The target is an SCP2 domain-containing protein from Actinomycetota.

Target sequence: MSKWLSQEWLDETRKMAEGQPDRPGASARMQYVVTGAPDGDIEYYWVLENGKILESQLGRLDDAEVTLTTGYDDAMKIQKGELDANAAFMQGKVKVTGNMAKVMSLLPITNSPEYKQLQAEISAITEF

Starting nanobody, numbered sequentially along the chain: QVQLQESGGGLVQAGGSLRLSCAASGRTDGLQARAWFRQTPGKEREFVAAIEWSDGNPLYADSVKGRLTISRGNAKNTVSLQMNVLKPDDTAVYYCAAFLDEEDEIEIYWGQGTQVTVSS

This is the structural model for those sequences.
């Protein structure tokens, strides 16, 4: 069990994601922002290369190509599986900025059965 | 303010084909991508296909690769979904979506949906 949004949690989730399929062309420098957490906003980033997470770190990425911003309560519902991540994006609960082609390249990944299974596995090891 | 109107849905037998079309009107100059999603009762909308408008590069869900083809339509500001070798599992309401970069935020606009029913 890892505390949600800790560096330990980021490291564990990156390791769990190693089994995801290769996705040629799905490469992006991605910034995540969770607003309104109890101790202030939480920022972390992923560096994706062909669908694989090469880096997963707390902090800001200097040259982010995509930024995803979600309020703390909605982000928690997504992580618990109470709100589908794709539904949240479609409902405007996840603010997305950045390169359109990069954003489009993520749609096949986030809608895949492999990704949905991974999210369930991550939820199971997350301490809220 | 973007309005999207789907057409071309209907009833078809398994193995058959349909061609869906989606026309965009209103503020269309900034639309950068189009997509098709589908929804069955009791489930969330799922991604089917997308096309980035500037280069026409298509993207597909794994479940539809090789059977469905997204392309720009013949009419101005239209997108099409050619659906071949249809299966009962393809039965759903199909929604057109358009993506606009507005004030440094990507906005999504939705059509009303068109029903596709694939009978066995």
């Amino acid at each position: 069990m890892s505390k949600w949004l800790s560096q330990e949690w980021l490291d564990e989730t990156r390791k769990m994601a190693e089994g995801q399929p290769d996705r040629p062309g799905a490469s992006a420098r991605m910034q995540y922002v969770v607003t309104g957490a109890p101790d202030g906003d939480i920022e972390y980033y992923w560096v994706l290369e062909n669908g694989k997470i090469l880096e997963s770190q707390l902090g800001r990425l200097d040259d982010a190509e995509v930024t995803l911003t979600t309020g703390y309560d909605d982000a928690m519902k997504i992580q618990k599986g109470e709100l589908d991540a794709n539904a949240a994006f479609m409902q405007g609960k996840v603010k997305v900025t950045g390169n359109m082609a990069k954003v489009m390249s993520l749609l096949p990944i986030t809608n895949s059965p492999e990704y949905k299974q991974l999210q369930a596995e991550i939820s199971a090891i997350t301490e809220f | 303010q973007v309005q999207l109107q789907e057409s071309g849905g209907g009833l078809v037998q398994a193995g058959g084909s349909l061609r869906l079309s989606c026309a965009a009107s209103g503020r269309t100059d900034g639309l950068q991508a189009r997509a098709w999603f589908r929804q069955t009762p009791g489930k969330e909308r799922e991604f089917v296909a997308a096309i980035e408008w500037s280069d026409g590069n298509p993207l597909y869900a794994d479940s539809v690769k090789g059977r469905l083809t997204i392309s720009r339509g013949n009419a101005k500001n239209t997108v099409s979904l050619q659906m071949n070798v249809l299966k009962p599992d393809d039965t759903a309401v199909y929604y057109c979506a358009a993506f606009l970069d507005e004030e440094d935020e990507i906005e999504i606009y939705w059509g009303q949906g068109t029903q596709v029913t694939v009978s066995s």

All structures and outcomes here were computed, and none was confirmed by experiment.

## Step 1: Phe99→Trp + Glu105→Gln

Next to the starting design, this CDR3 variant was predicted to bind far worse. The binder's Phe99 had rested against the target's helical residues Phe89, Met100 and Met104, and its Glu105 against the target's Lys95. The variant could not be placed reliably. Extra bulk at 99 or the lost negative charge near the lysine may have been responsible.

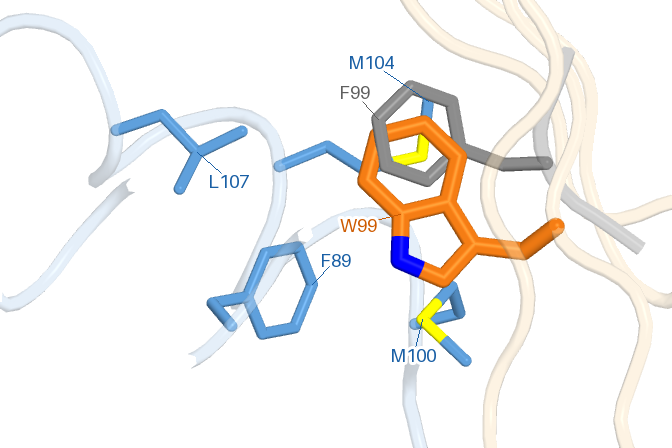
Phe99→Trp beside the target's Phe89, Met100 and Met104, with the old side chain gray, the new one orange and target residues blue. Throughout, dashed lines are the polar contacts of just the one model drawn; the description keeps to bonds found in a majority of the models.

## Step 2: Ala33→Asn + Ile108→Val

I'd call this pair a heavy loser for predicted binding. The binder's Ala33, in CDR1, had touched the target's Met100 and Met104, while Ile108, in CDR3, had met the target's Phe89. No dependable complex emerged. Asparagine may have been too large or polar beside the methionines, and valine offered less hydrophobic surface.

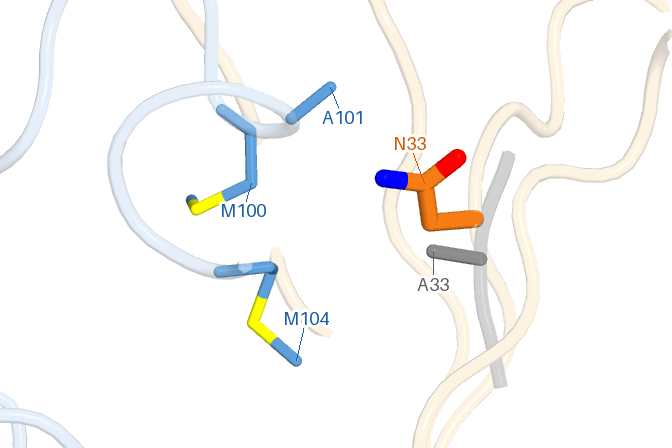
Ala33→Asn near the target's Met100, Ala101 and Met104.

## Step 3: Phe99→Ile + Asp101→Glu

As a result of these CDR3 substitutions, predicted affinity fell sharply. Ile99 kept the target's Met100 and Met104 but lost its Phe89. The binder's Asp101 had grazed the target's Gly98 and Met100, whereas glutamate found no lasting partner.

The nanobody also shifted. Its Ala35 and Phe37 gained contacts, but its framework Phe47 lost the target's Leu107 and a backbone hydrogen bond to the target's Asn111. The aromatic ring at 99 may have helped set the orientation.

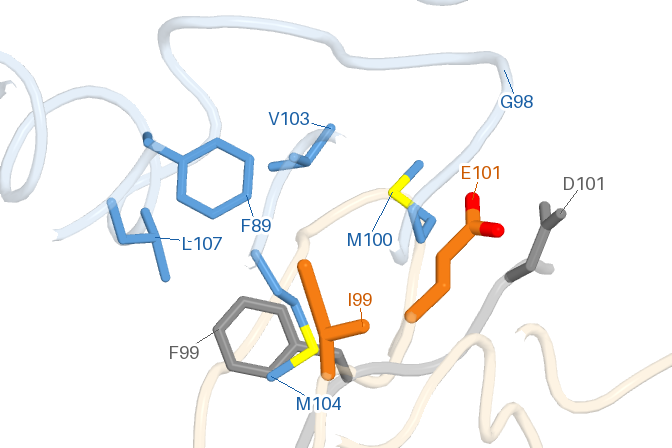
Phe99→Ile + Asp101→Glu with the target's Phe89, Gly98, Met100 and Met104.

## Step 4: Leu59→Thr + Ile108→Phe

With these two introduced, the computed verdict was severe impairment. The binder's Leu59, in CDR2, had covered the target's Met104, and Ile108 had adjoined the target's Phe89. Threonine is shorter and more polar than leucine, and phenylalanine needs more room than isoleucine, but the modelled complex was too uncertain to show which mattered.

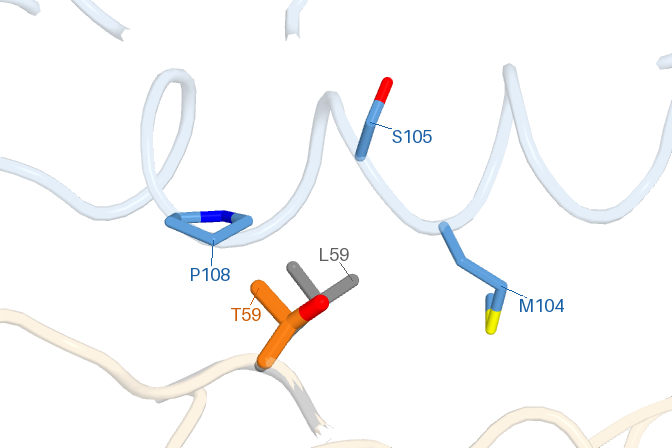
Leu59→Thr near the target's Met104, Ser105 and Pro108, with the variant overlaid on the earlier design's pose.

## Step 5: Gln32→Glu + Asp101→Gln

Compared with the starting design, this variant was predicted to bind better. In CDR1, Glu32 touched the target's Met100 just as glutamine had. In CDR3, Gln101 replaced aspartate's glancing contact with a hydrogen bond to the backbone of the target's Gly98, and the binder's Asp104 gained a backbone-to-backbone hydrogen bond with the same loop residue.

Glutamine's amide can donate a hydrogen bond, which the charged aspartate and glutamate cannot. That plausibly helped anchor CDR3, although Glu32 may also have contributed. Both substitutions were carried forward.

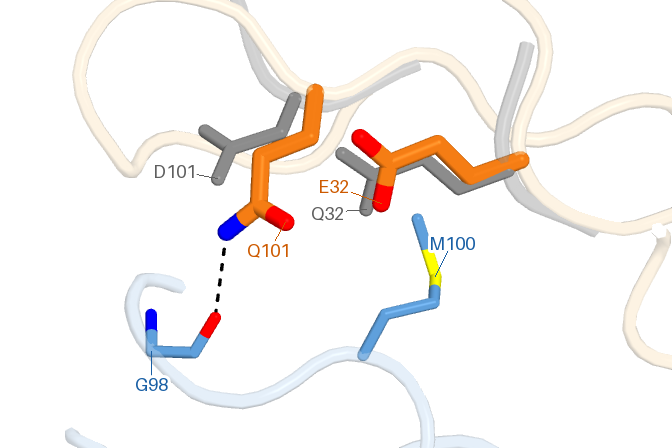
Asp101→Gln + Gln32→Glu with the target's Gly98 and Met100.

## Step 6: Leu100→Thr + Ile108→His

I'd count this CDR3 pair a loser for predicted binding against the best design so far. The binder's residue 100 only brushed the target's Met100, before and after. His108 kept isoleucine's contact with the target's Phe89, reached its Met90 and hydrogen-bonded to that methionine's backbone. These gains did not explain the decline. Burying a polar ring may have carried a cost, or Leu100 may have supported the loop.

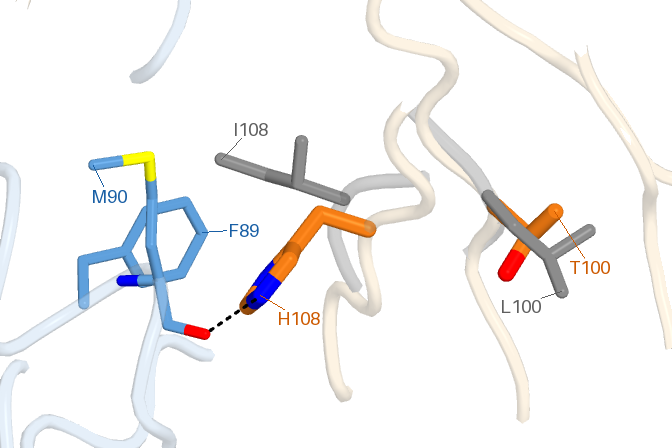
Ile108→His + Leu100→Thr with the target's Phe89 and Met90.

## Step 7: Glu52→Gly + Glu105→Ser

Expected affinity decreased as a result of this pair. In CDR2, glycine gave up Glu52's contact with the target's Ala101. In CDR3, Ser105 still touched the target's Lys95, but without a complementary charge. The binder's Phe37 and Phe99 gained contacts with the target's Met90 and Phe89 respectively, yet both hydrogen bonds to the target's Gly98 disappeared. The added packing apparently did not make up for these losses.

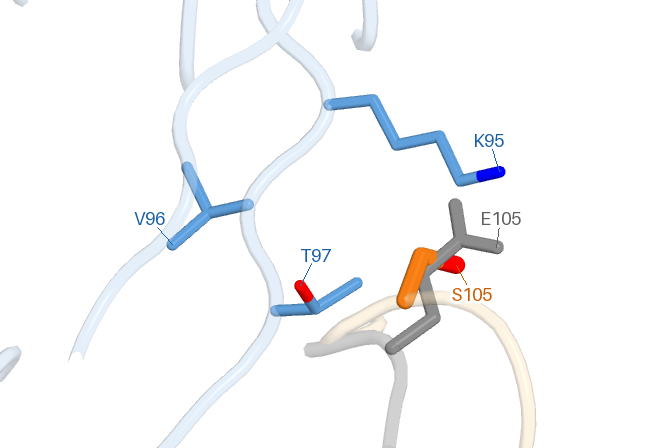
Glu105→Ser beside the target's Lys95, Val96 and Thr97.

## Step 8: Gln101→His + Asp104→Thr

When these CDR3 substitutions were introduced, the prediction was for much weaker binding. They replaced both binder residues that hydrogen-bonded to the target's Gly98, with Asp104 also lying against the target's Thr97. No trustworthy arrangement was found. Histidine may have lacked glutamine's flexible reach, or the branched threonine may have disturbed the loop's backbone.

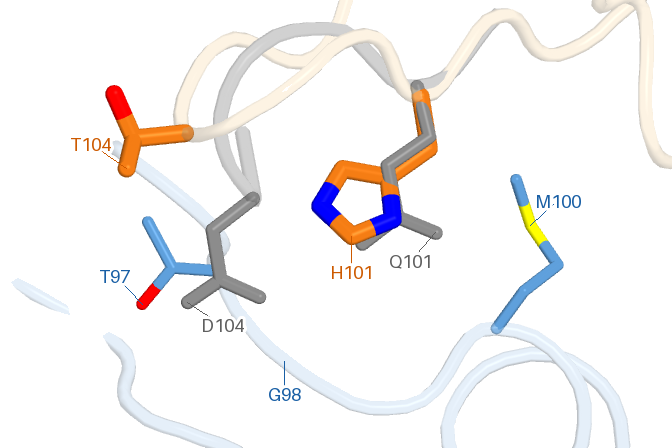
Asp104→Thr + Gln101→His near the target's Thr97, Gly98 and Met100, with the variant overlaid on the earlier design's pose.

## Step 9: Glu32→Tyr + Phe99→Leu

Next to the best design so far, this variant was modelled as binding far worse. The binder's Glu32 and Phe99 had both touched the target's Met100, and Phe99 its Met104 too. The variant's position was unresolved. Leucine preserved hydrophobicity but not the flat ring, while tyrosine added bulk to CDR1, and either could have upset the fit.

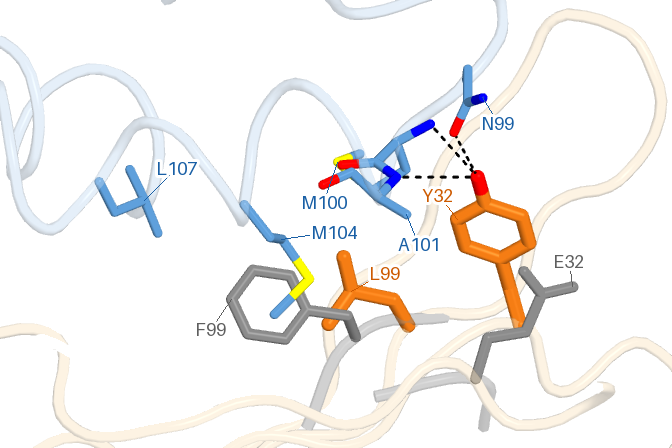
Phe99→Leu + Glu32→Tyr around the target's Met100, Ala101 and Met104.

## Step 10: Phe99→Arg + Asp104→Gly

I'd judge this pair a major loser for predicted binding. Arginine brought a charge to the binder position that had faced the target's Met100 and Met104. Glycine probably loosened CDR3 where Asp104 had met the target's Thr97 and Gly98. Both were plausible liabilities, but there was no credible complex to inspect.

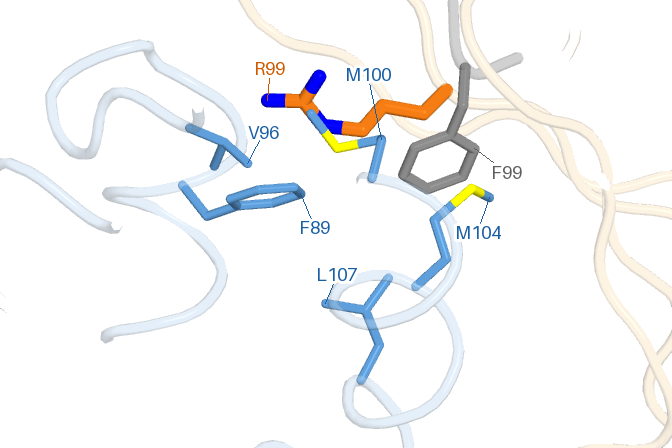
Phe99→Arg among the target's Phe89, Val96, Met100, Met104 and Leu107.

## Step 11: Ala50→Val + Ile106→Gly

These substitutions caused a large drop in computed affinity. The binder's Ala50, in CDR2, had only skimmed the target's Met104 and Leu107. Ile106, in CDR3, had paired its backbone with the target's strand at Val96 and set its side chain against the target's Met100 and Val103. The variant had no well-defined placement. Glycine removed that side chain and may have destabilized the pairing, though crowding by Val50 was also possible.

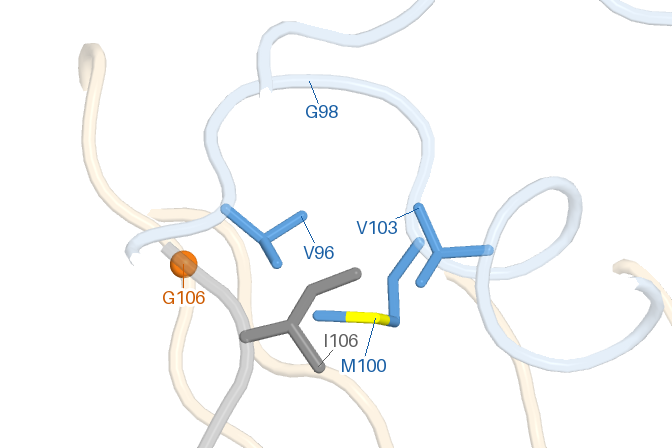
Ile106→Gly near the target's Val96, Gly98, Met100 and Val103.

## Step 12: Phe99→Trp + Leu100→Phe

With this CDR3 pair in place, the modelled verdict was strong impairment. Trp99 reached the target's Phe89, Val96 and Val103 as well as the two methionines that phenylalanine had touched. The binder's Phe100 lost leucine's faint contact with the target's Met100. The nanobody bound in a different orientation, so tryptophan's wider reach may have come at the expense of the fit elsewhere.

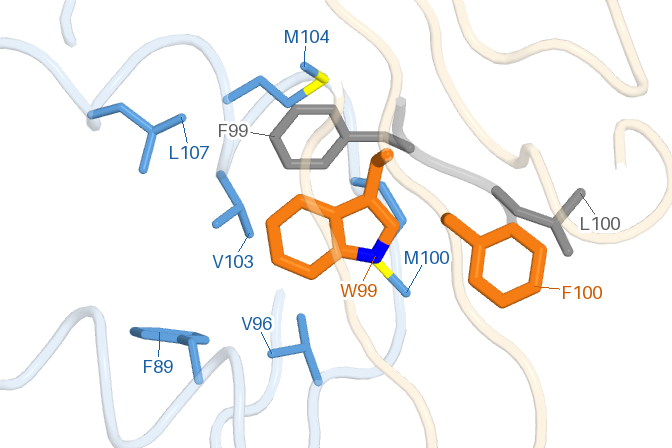
Phe99→Trp + Leu100→Phe with the target's Phe89, Val96, Met100, Val103 and Met104.

## Step 13: Leu100→Gln + Ile106→Val

Beside the best design so far, this CDR3 variant was expected to bind far worse. Gln100, like leucine, hardly met the target's Met100. Val106 retained the backbone bond to the target's Val96 and the contact with its Met100, but traded packing against Val103 for packing against Val96. Such modest changes did not readily explain so large a loss. The binder may have needed isoleucine's reach or leucine's support within the loop.

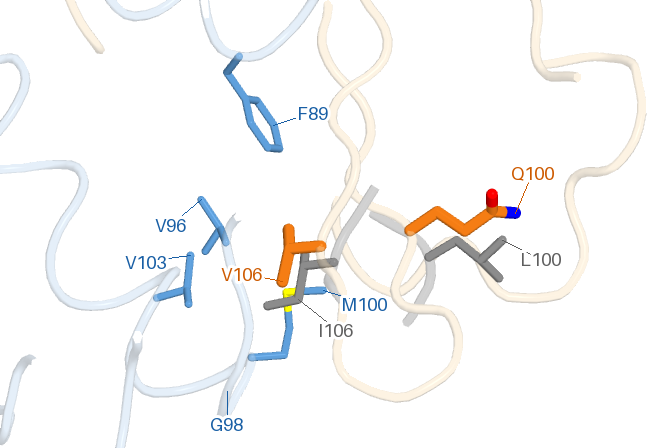
Ile106→Val + Leu100→Gln with the target's Val96, Met100 and Val103.

## Step 14: Glu32→Tyr + Ala33→Trp

I'd rate this CDR1 pair a heavy loser for computed binding. Both original residues had touched the target's Met100, and Ala33 its Met104 too. The nanobody now sat differently, with Tyr32 making no consistent contact and Trp33 lying against the target's Met90. The original arrangement probably lacked room for two large rings.

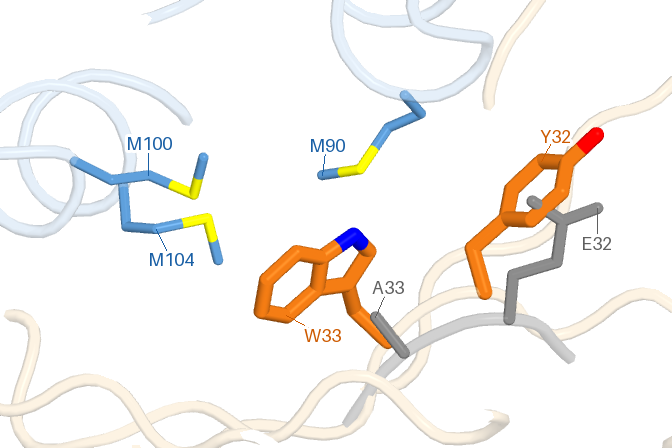
Ala33→Trp + Glu32→Tyr with the target's Met90, Met100 and Met104, with the old binder overlaid on the new pose.

## Step 15: Ala33→Ile + Asp104→Glu

As a result of this pair, predicted affinity decreased. Ile33 kept alanine's contacts with the target's Met100 and Met104. Glu104 preserved the backbone bond to the target's Gly98 but lost its Thr97. The target's Met104 gained the binder's Ala50 and Glu52 as neighbors while losing the binder's Phe99. The larger residue at 33 may have displaced that ring, though its effect was not isolated.

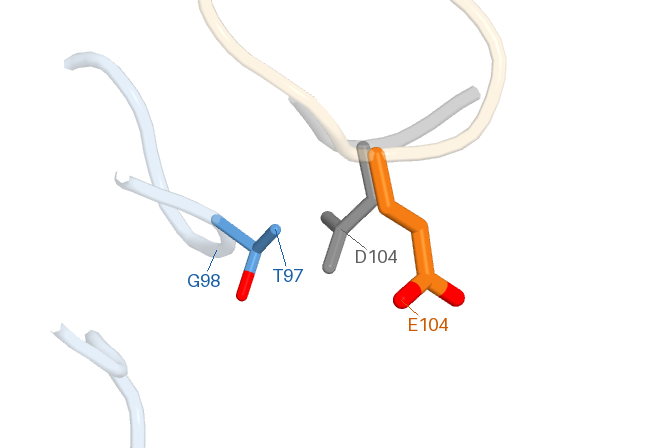
Asp104→Glu beside the target's Thr97 and Gly98.

## Step 16: Glu52→Leu + Ile108→Pro

With these two introduced, the predicted verdict was improvement over the best design so far. In CDR2, Glu52 had touched only the target's Ala101, whereas leucine also covered its Met100 and Met104. In CDR3, the binder's Pro108 kept the target's Phe89 and added Met90, and Phe99 gained contacts with both.

Leucine likely suited the nonpolar helix surface better than a charged side chain, and proline may have steadied CDR3 while packing compactly. Their contributions could not be separated, and both were kept.

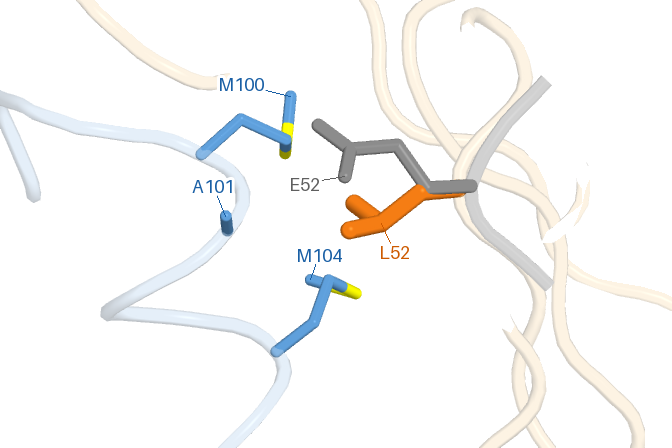
Glu52→Leu against the target's Met100, Ala101 and Met104.

## What the predictions favor

The best design overall carried Gln32→Glu + Glu52→Leu + Asp101→Gln + Ile108→Pro. It was predicted to bind far better than the start, with a confidently modelled interface.

Final sequence: QVQLQESGGGLVQAGGSLRLSCAASGRTDGLEARAWFRQTPGKEREFVAAILWSDGNPLYADSVKGRLTISRGNAKNTVSLQMNVLKPDDTAVYYCAAFLQEEDEIEPYWGQGTQVTVSS

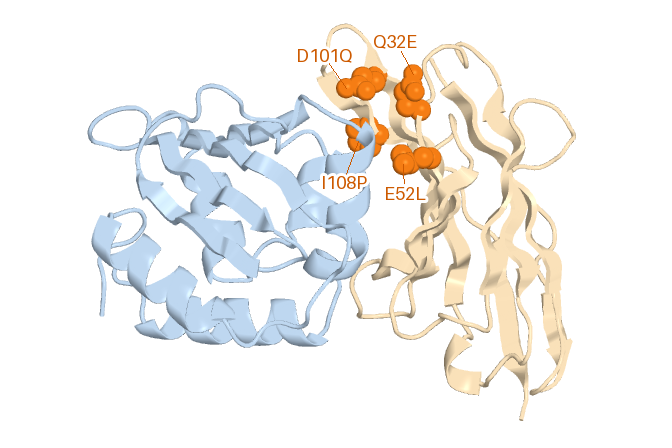
The final complex, with the target pale blue, the binder pale orange and side chains that differ from the start as orange spheres.

The predictions favored closely fitted hydrophobic cover for the target's Phe89, Met90, Met100 and Met104. On the binder, that meant phenylalanine at 99, a small alanine at 33, leucines at 52 and 59, and proline at 108. They also favored hydrogen bonding to the target's backbone, with Ile106 pairing at Val96 and both Gln101 and Asp104 holding Gly98. The binder's Glu32 bordered the target's Met100, and its Glu105 lay by the target's Lys95.

Framework residues, never varied, completed the interface. The binder's Phe47 met the target's Leu107, Pro108 and Asn111, its Trp110 met the target's Met90, and its Asp62 formed a salt bridge with the target's Arg23.

Because substitutions always came in pairs, the warnings are tentative. The predictions argued against replacing the binder's Phe99, Leu100 or Asp104, enlarging Ala33, shortening Ile106, or putting tyrosine at 32. Extra contacts were not enough on their own, and are best avoided if they reorient the nanobody or cost it the hydrogen bonds to the target's Gly98.